# Designing a minibinder for phosphinothricin acetyltransferase

Our target was phosphinothricin acetyltransferase from Chromatiales.

Target sequence: MEHTTITFEERLLEPQDFARRIGRVAARYPWLVLEENGKTIGYAYASEWKSRSAFRYTVESSIYLHPQAPRRQDCGKVLYGRLLSLLAREGYHKVIAAVTQPNDASMALHHGFGFVTAGYFHEVGYKFHDWIDVAYLELGLEKPSNGVY

Starting binder: SDNEEIVLTVYLSDGRYVRVVLRAITISPNRRIIEAILYGVESEGGSEPLSDEQKRRLKDLVEKLKDQLRKMGAEEEAIRIIIPRVEEVLKAFQ

Here is the predicted structure of the unmutated complex.
């Protein structure tokens, strides 16, 4: 088991008090930035999908890779893989991604992680004087090692 | 150095808290991921709108977060990506 940590931790409560207060579900929305050779080449994050409490275990994911990033698919796998792993560990059940069309690279990346198309909306966006289709993809997250998703 | 983790926690006087966990994860010699994860816990008795003092503490948390990202060697573009997202989530706790 790893190990490595840490520089410092600022606490306003004793550790035992902290553990008692953490027993409740908290909103978690990770933001990840991928750096290569000291330059930002992409980012990925989760966000609220729907505000009603019934949807609190479903999250929207987004990923952006700089167009000139070398090995963009590899960067995408690394970055999105980390995000999805974090979301599974935080107890989320489903991830929704909205992919503006056409975008074969993004569709391939998402399908490679096991996303499936749940819906396809025609001409729901308007950008740069064009009507834009959007594919909505879904991924069910697997719970760690307990055999029940 | 490869897997740095910094935890910043601000306890609000009404029993809520805000925590930001920063990590720098080395992927390869020239690649790393900087990640920020934000948590908030509501008090058992409910919550009230944030006071001016509580809002001030959250602004101080954001400034500390910027300082820690710089100490980790994050370039300013990474800071410009992360900080507004943290600020958006903090508004939801108000």
């Amino acid at each position: 088991m790893e190990h490595t940590t840490i520089t410092f931790e600022e606490r306003l409560l004793e550790p035992q008090d902290f553990a008692r207060r953490i027993g409740r579900v908290a909103a978690r929305y990770p933001w990840l930035v991928l750096e290569e050779n000291g330059k930002t080449i992409g980012y990925a994050y989760a966000s609220e999908w729907k505000s009603r409490s019934a949807f609190r275990y479903t999250v929207e994911s987004s990923i952006y890779l700089h167009p000139q990033a070398p090995r963009r698919q590899d960067c995408g796998k690394v970055l999105y893989g980390r995000l999805l792993s974090l979301l599974a560990r935080e107890g989320y059940h489903k991830v929704i991604a909205a992919v503006t069309q056409p975008n074969d690279a993004s569709m391939a990346l998402h399908h490679g992680f096991g996303f499936v198309t749940a819906g396809y909306f025609h001409e729901v966006g308007y950008k740069f004087h064009d009507w834009i289709d959007v594919a909505y993809l879904e991924l069910g997250l697997e719970k760690p090692s307990n055999g029940v998703y | 150095s490869d897997n740095e983790e910094i935890v910043l926690t601000v306890y609000l006087s009404d029993g809520r808290y805000v925590r930001v966990v920063l990590r720098a994860i080395t992927i390869s010699p020239n690649r790393r991921i900087i990640e920020a994860i934000l948590y908030g816990v509501e008090s058992e008795g409910g919550s009230e709108p944030l006071s001016d003092e509580q809002k001030r503490r959250l602004k101080d948390l954001v400034e500390k977060l910027k300082d820690q990202l710089r100490k980790m060697g994050a370039e300013e573009e990474a800071i410009r990506i992360i900080i507004p997202r943290v600020e958006e989530v903090l508004k939801a706790f108000q």

Every structure and outcome here was predicted by a model, and none was checked by experiment.

## Round 1

We began by changing binder arginine 31 to asparagine and glutamate 42 to tryptophan. Computed binding went down. Trp42 settled against target Ala26, but Asn31 gave up salt bridges to target Glu36 and Asp74. Perhaps asparagine was too short, though the two effects could not be separated. The starting design remained the current lead.

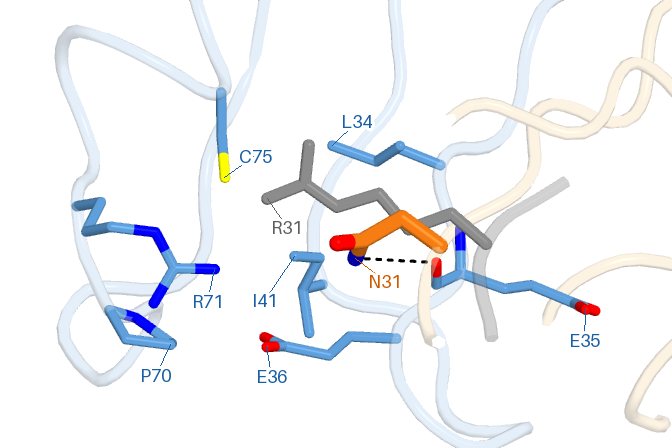
Arginine 31 (gray) to asparagine (orange), with target residues including Leu34, Glu35 and Glu36 in blue. Dashes in these pictures mark polar contacts in a single prediction; a bond that most other predictions lack is treated as absent in the text.

## Round 2

Next came binder arginine 32 to tyrosine and isoleucine 81 to glutamate. The pair scored below the current lead. Tyr32 lost a salt bridge to target Glu35, while Glu81 left target Val33 and brought a charge against target Trp31 and Tyr43. Either could have been costly.

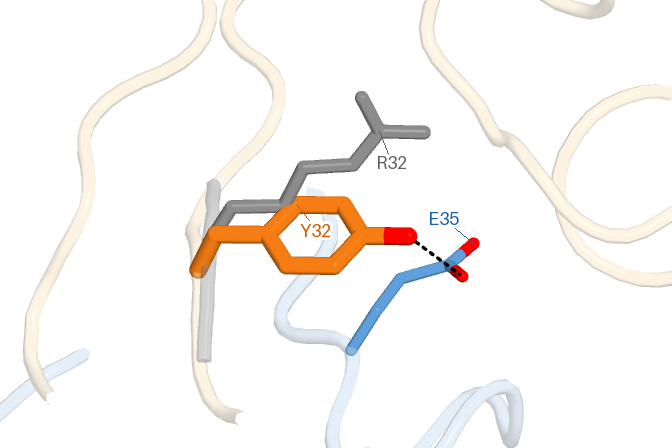
Arginine 32 to tyrosine, beside target Glu35.

## Round 3

Changing binder tyrosine 39 to threonine, valine 41 to isoleucine and lysine 64 to arginine left computed binding about level. Arg64 preserved the salt bridge to target Glu10. Thr39 dropped a hydrogen bond to target Glu90, which suggested that bond was dispensable.

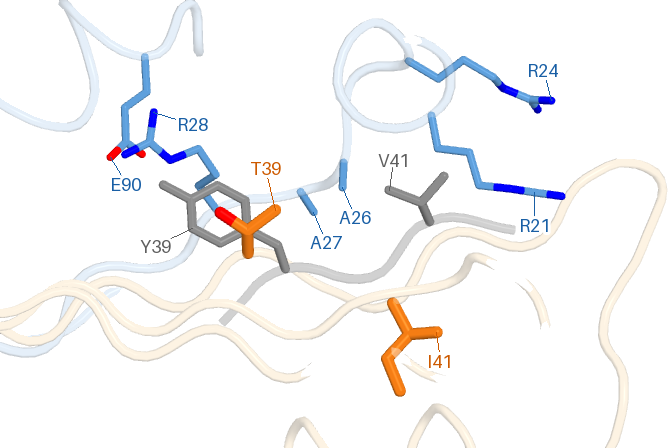
Tyrosine 39 to threonine and valine 41 to isoleucine, with target Arg24, Arg28 and Glu90.

## Round 4

Binder leucine 38 to lysine and arginine 85 to alanine gave a poorer predicted binder. Lys38 rested on target Tyr29, and Ala85 still touched target Trp31, but binder Ala78 slipped off target Val33. An added charge or a smaller side chain may have suited this hydrophobic face less well.

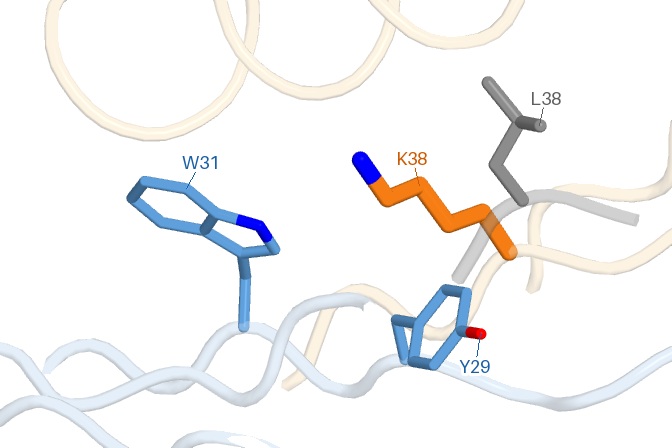
Leucine 38 to lysine, with target Tyr29 and Trp31.

## Round 5

With binder glutamate 5 to alanine and isoleucine 34 to alanine, computed binding went down sharply. Glu5 had only grazed the target. Ala34 kept its backbone bond to target Val33 but stopped packing against target Glu35, and binder Ile33 lost target Leu79. Thinner packing along this strand was a plausible cause.

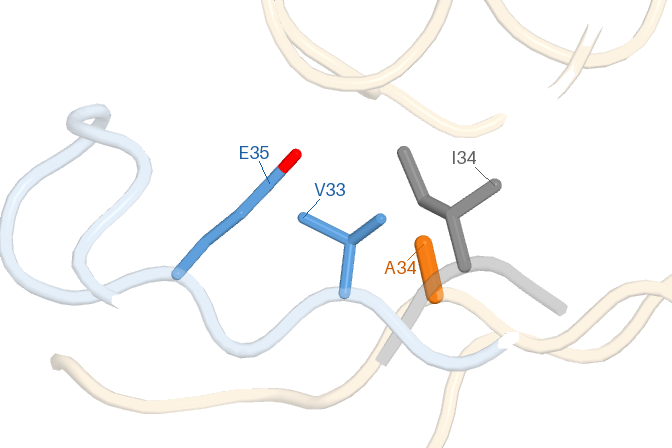
Isoleucine 34 to alanine, with target Val33 and Glu35.

## Round 6

Binder tyrosine 17 to valine and arginine 85 to phenylalanine scored about even with the current lead. Val17 met target Phe18 and Arg21, and Phe85 lay against target Trp31 as arginine had. So position 85 apparently did not need a charge.

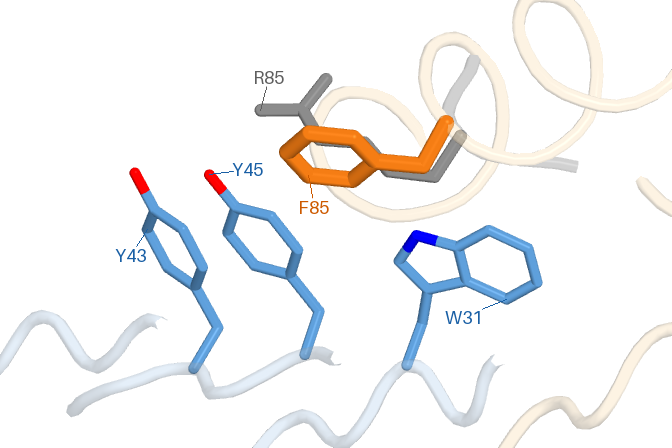
Arginine 85 to phenylalanine, with target Trp31, Tyr43 and Tyr45.

## Round 7

Then came binder glycine 40 to valine and glutamate 75 to aspartate. The modelled interface improved. Where glycine had hardly made contact, Val40 formed backbone hydrogen bonds with target Ala26 and Ala27 and packed against the latter. Valine favors strand geometry, which may have steadied this pairing. In a binder loop, Asp75 added a hydrogen bond to target Thr40, despite lying near the target's negative Glu35. Either could have helped, and both entered the current lead.

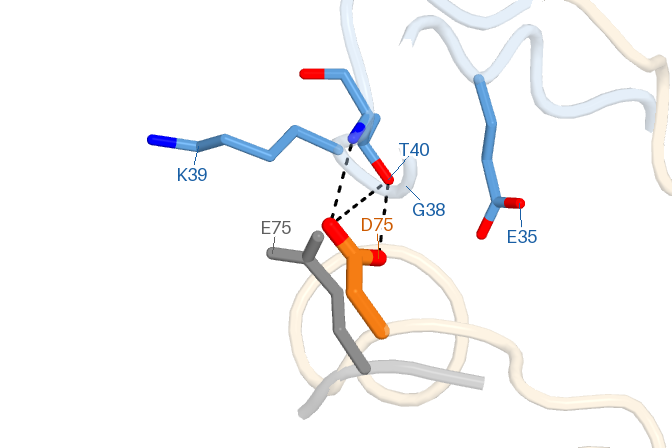
Glutamate 75 to aspartate, with target Glu35, Lys39 and Thr40.

## Round 8

Binder asparagine 3 to histidine, isoleucine 33 to tyrosine and glutamate 42 to valine scored far below the current lead. His3 and Val42 both added contacts. Tyr33, however, traded target Leu32 for Val78 and Leu79 on a target helix, and binder Ile27 lost its hold on that valine. The ring may have been too bulky there.

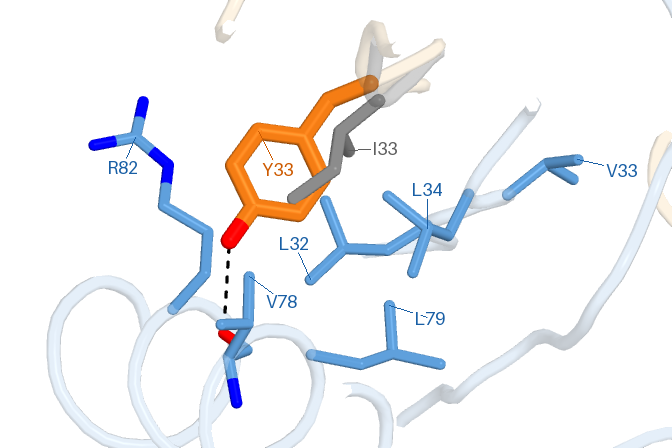
Isoleucine 33 to tyrosine, with target Leu32, Val78, Leu79 and Arg82.

## Round 9

After binder glutamate 5 to aspartate, isoleucine 37 to tyrosine and leucine 38 to valine, the modelled interface deteriorated. Tyr37 kept isoleucine's partners. But Asp5 lost backbone bonds to target Thr4 and Ile6, and Val38 lost both its backbone bond to target Tyr29 and its packing against target Trp31. Two strand pairings seemed to have loosened.

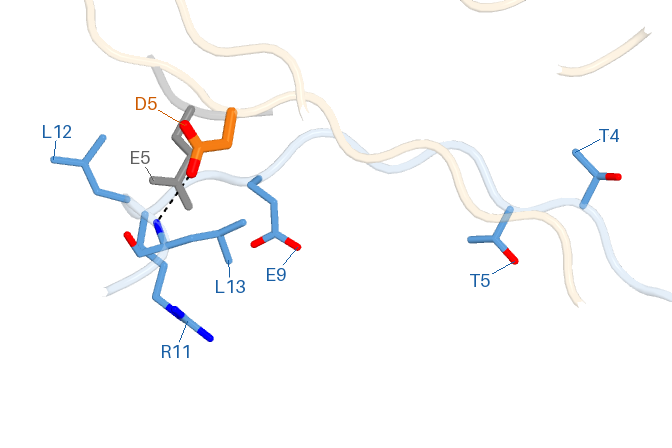
Glutamate 5 to aspartate, with target Thr4, Thr5 and Leu13.

## Round 10

Here the binder changes were asparagine 3 to serine, isoleucine 33 to methionine and arginine 85 to leucine. By the model, this design was less likely to bind. Ser3 made no lasting contact, and Leu85 kept arginine's partners. Met33, like tyrosine earlier, reached target Val78 while binder Ile27 lost it, hinting that compact isoleucine fitted better.

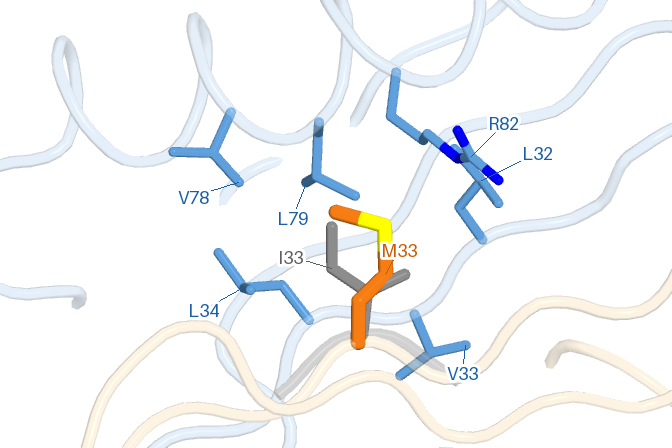
Isoleucine 33 to methionine, with target Leu32, Val78 and Leu79.

## Round 11

Binder isoleucine 34 to tyrosine and alanine 36 to phenylalanine sent computed binding down. Tyr34 held the old contacts, and Phe36 added packing against target Trp31. Their neighbors may have paid for the bulk: binder Arg32 lost its salt bridge to target Glu35, and binder Leu38 its backbone bond to target Tyr29.

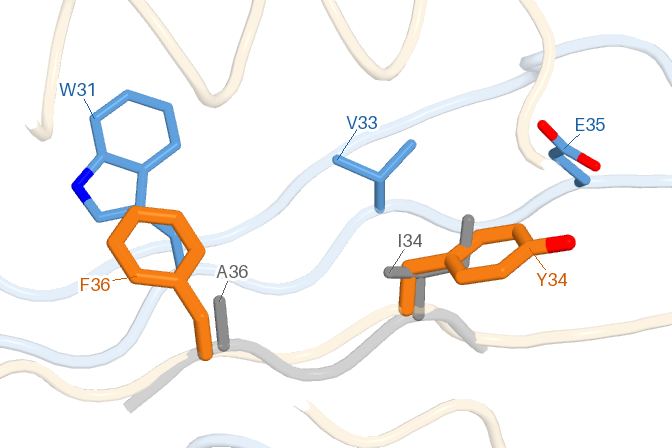
Isoleucine 34 to tyrosine and alanine 36 to phenylalanine, with target Trp31, Val33 and Glu35.

## Round 12

With binder leucine 38 to methionine and glutamate 77 to methionine, computed binding hardly moved. Met38 did leucine's job at target Tyr29 and Trp31. Met77 stayed against target Thr40 but surrendered a hydrogen bond to target His66, while binder Glu44 gained a possibly offsetting salt bridge to target Arg24.

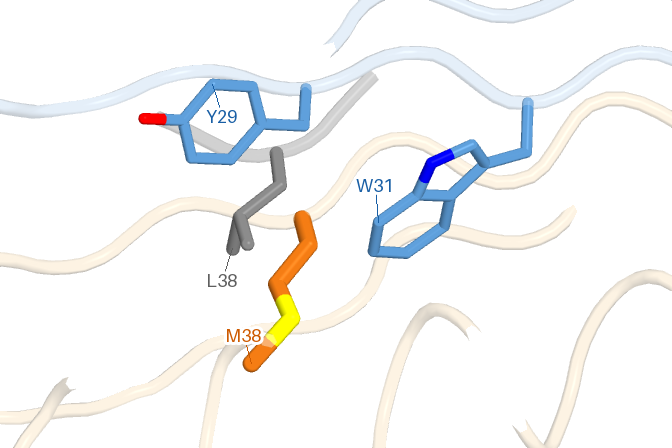
Leucine 38 to methionine, with target Tyr29 and Trp31.

## Round 13

Binder serine 1 to arginine, lysine 64 to histidine and alanine 78 to serine made a comparable predicted binder. Arg1 found no stable partner. His64 replaced the salt bridge to target Glu10 with a hydrogen bond, and Ser78 added hydrogen bonds to target Glu35 and Thr40. Extra polar contacts brought no evident net gain.

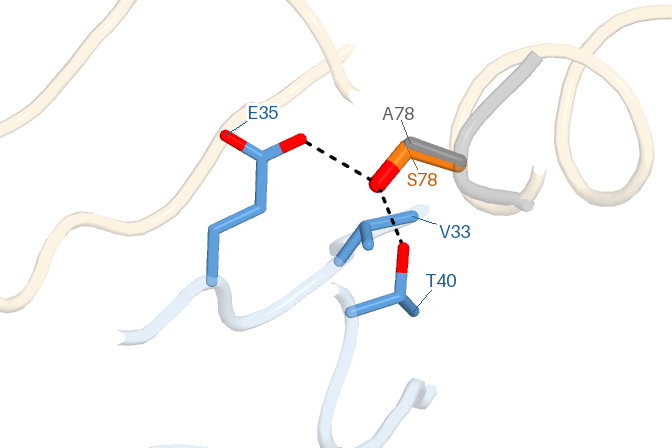
Alanine 78 to serine, with target Val33, Glu35 and Thr40.

## Round 14

Changing binder alanine 36 to tyrosine and arginine 57 to methionine made binding less likely, by the model. Met57 forfeited a salt bridge to target Glu10. And we saw a familiar pattern: a ring at binder position 36 met target Trp31 while binder Leu38 lost its backbone bond to target Tyr29, again suggesting crowding.

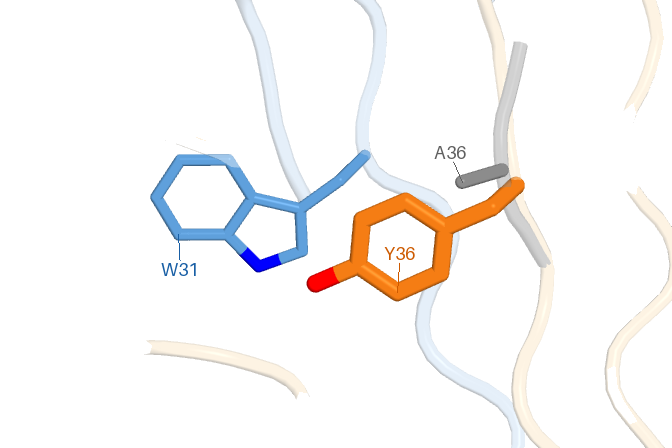
Alanine 36 to tyrosine, beside target Trp31.

## Round 15

Binder isoleucine 27 to valine and isoleucine 81 to valine scored roughly level with the current lead. Val27 still reached target Val78, and Val81 kept target Tyr43 while losing target Val33. Both sites seemed to tolerate a slightly smaller hydrophobic side chain.

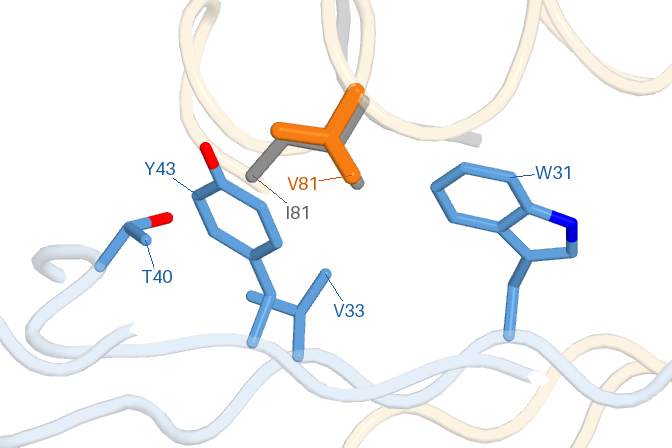
Isoleucine 81 to valine, with target Val33 and Tyr43.

## Round 16

The next binder changes were arginine 31 to leucine, arginine 85 to leucine and valine 86 to methionine. Computed binding went up. Leu31 gave up the salt bridge to target Glu36 but stayed against it, adding target Leu34 and Gln73. On the binder's second helix, Leu85 and Met86 stayed against target Trp31, and binder Ile82 joined them. Better hydrophobic coverage was a reasonable explanation, though no single change could claim the credit. All three entered the current lead.

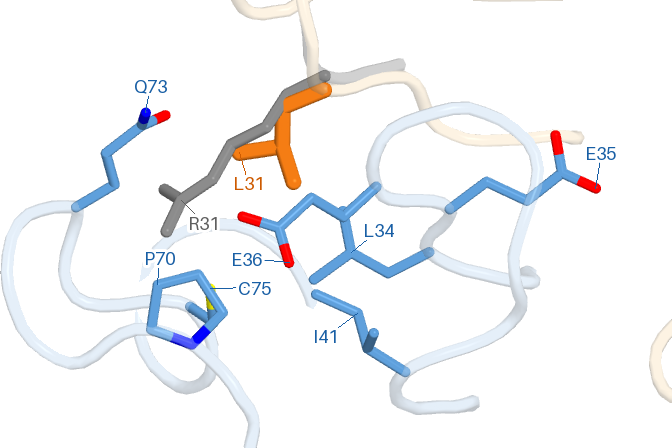
Arginine 31 to leucine, with target Leu34, Glu36 and Gln73.

## Round 17

Binder asparagine 3 to tyrosine, valine 7 to asparagine and leucine 31 to lysine left computed binding essentially unchanged. Tyr3 added a backbone bond to target Thr4, and Asn7 retained its strand pairing. Lys31 restored the salt bridge to target Glu36 but released target Leu34 and Gln73, possibly an even trade. The current lead stood.

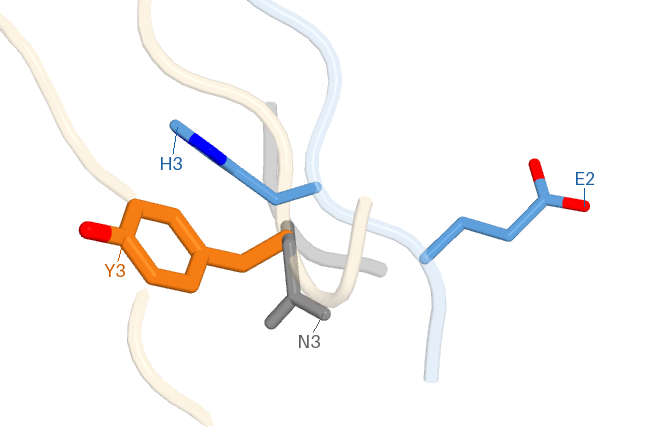
Asparagine 3 to tyrosine, with target Glu2 and His3.

## What the predictions favored

The best design came from round 16 and scored far above the start, carrying Leu31, Val40, Asp75, Leu85 and Met86.

Final binder: SDNEEIVLTVYLSDGRYVRVVLRAITISPNLRIIEAILYVVESEGGSEPLSDEQKRRLKDLVEKLKDQLRKMGADEEAIRIIIPLMEEVLKAFQ

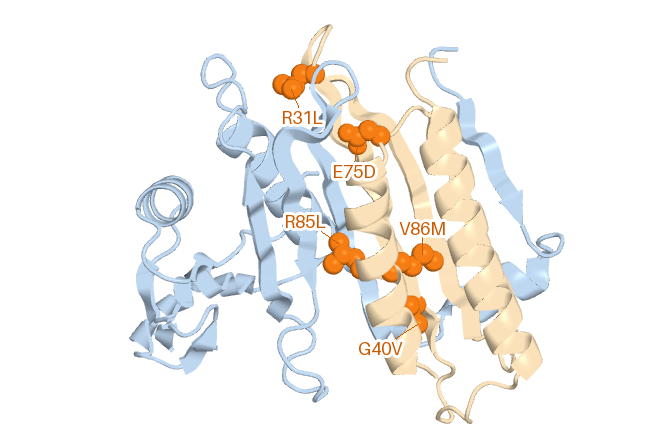
The final complex, with the target pale blue, the binder pale orange and side chains that differ from the start as orange spheres.

So what did this target want? The predictions favored extensive backbone pairing: binder residues 5 to 9 ran along target Thr4 to Glu10, and binder residues 30 to 42 along target Asn37 back to Arg24. In that longer binder stretch, they favored leucine or a long basic side chain at 31, arginine at 32, isoleucines at 33 and 34, small alanine at 36, leucine or methionine at 38, and valine at 40.

They also favored hydrophobic side chains at binder positions 81, 82, 85 and 86, covering target Trp31, Val33, Tyr43 and Tyr45, with binder Asp75 hydrogen bonding to target Thr40.

The binder choices to avoid appeared to be rings at 33 or 36, methionine at 33, alanine at 34, glutamate at 81 and anything that loosened the strand pairing. Because changes always came in groups, each preference remained an inference.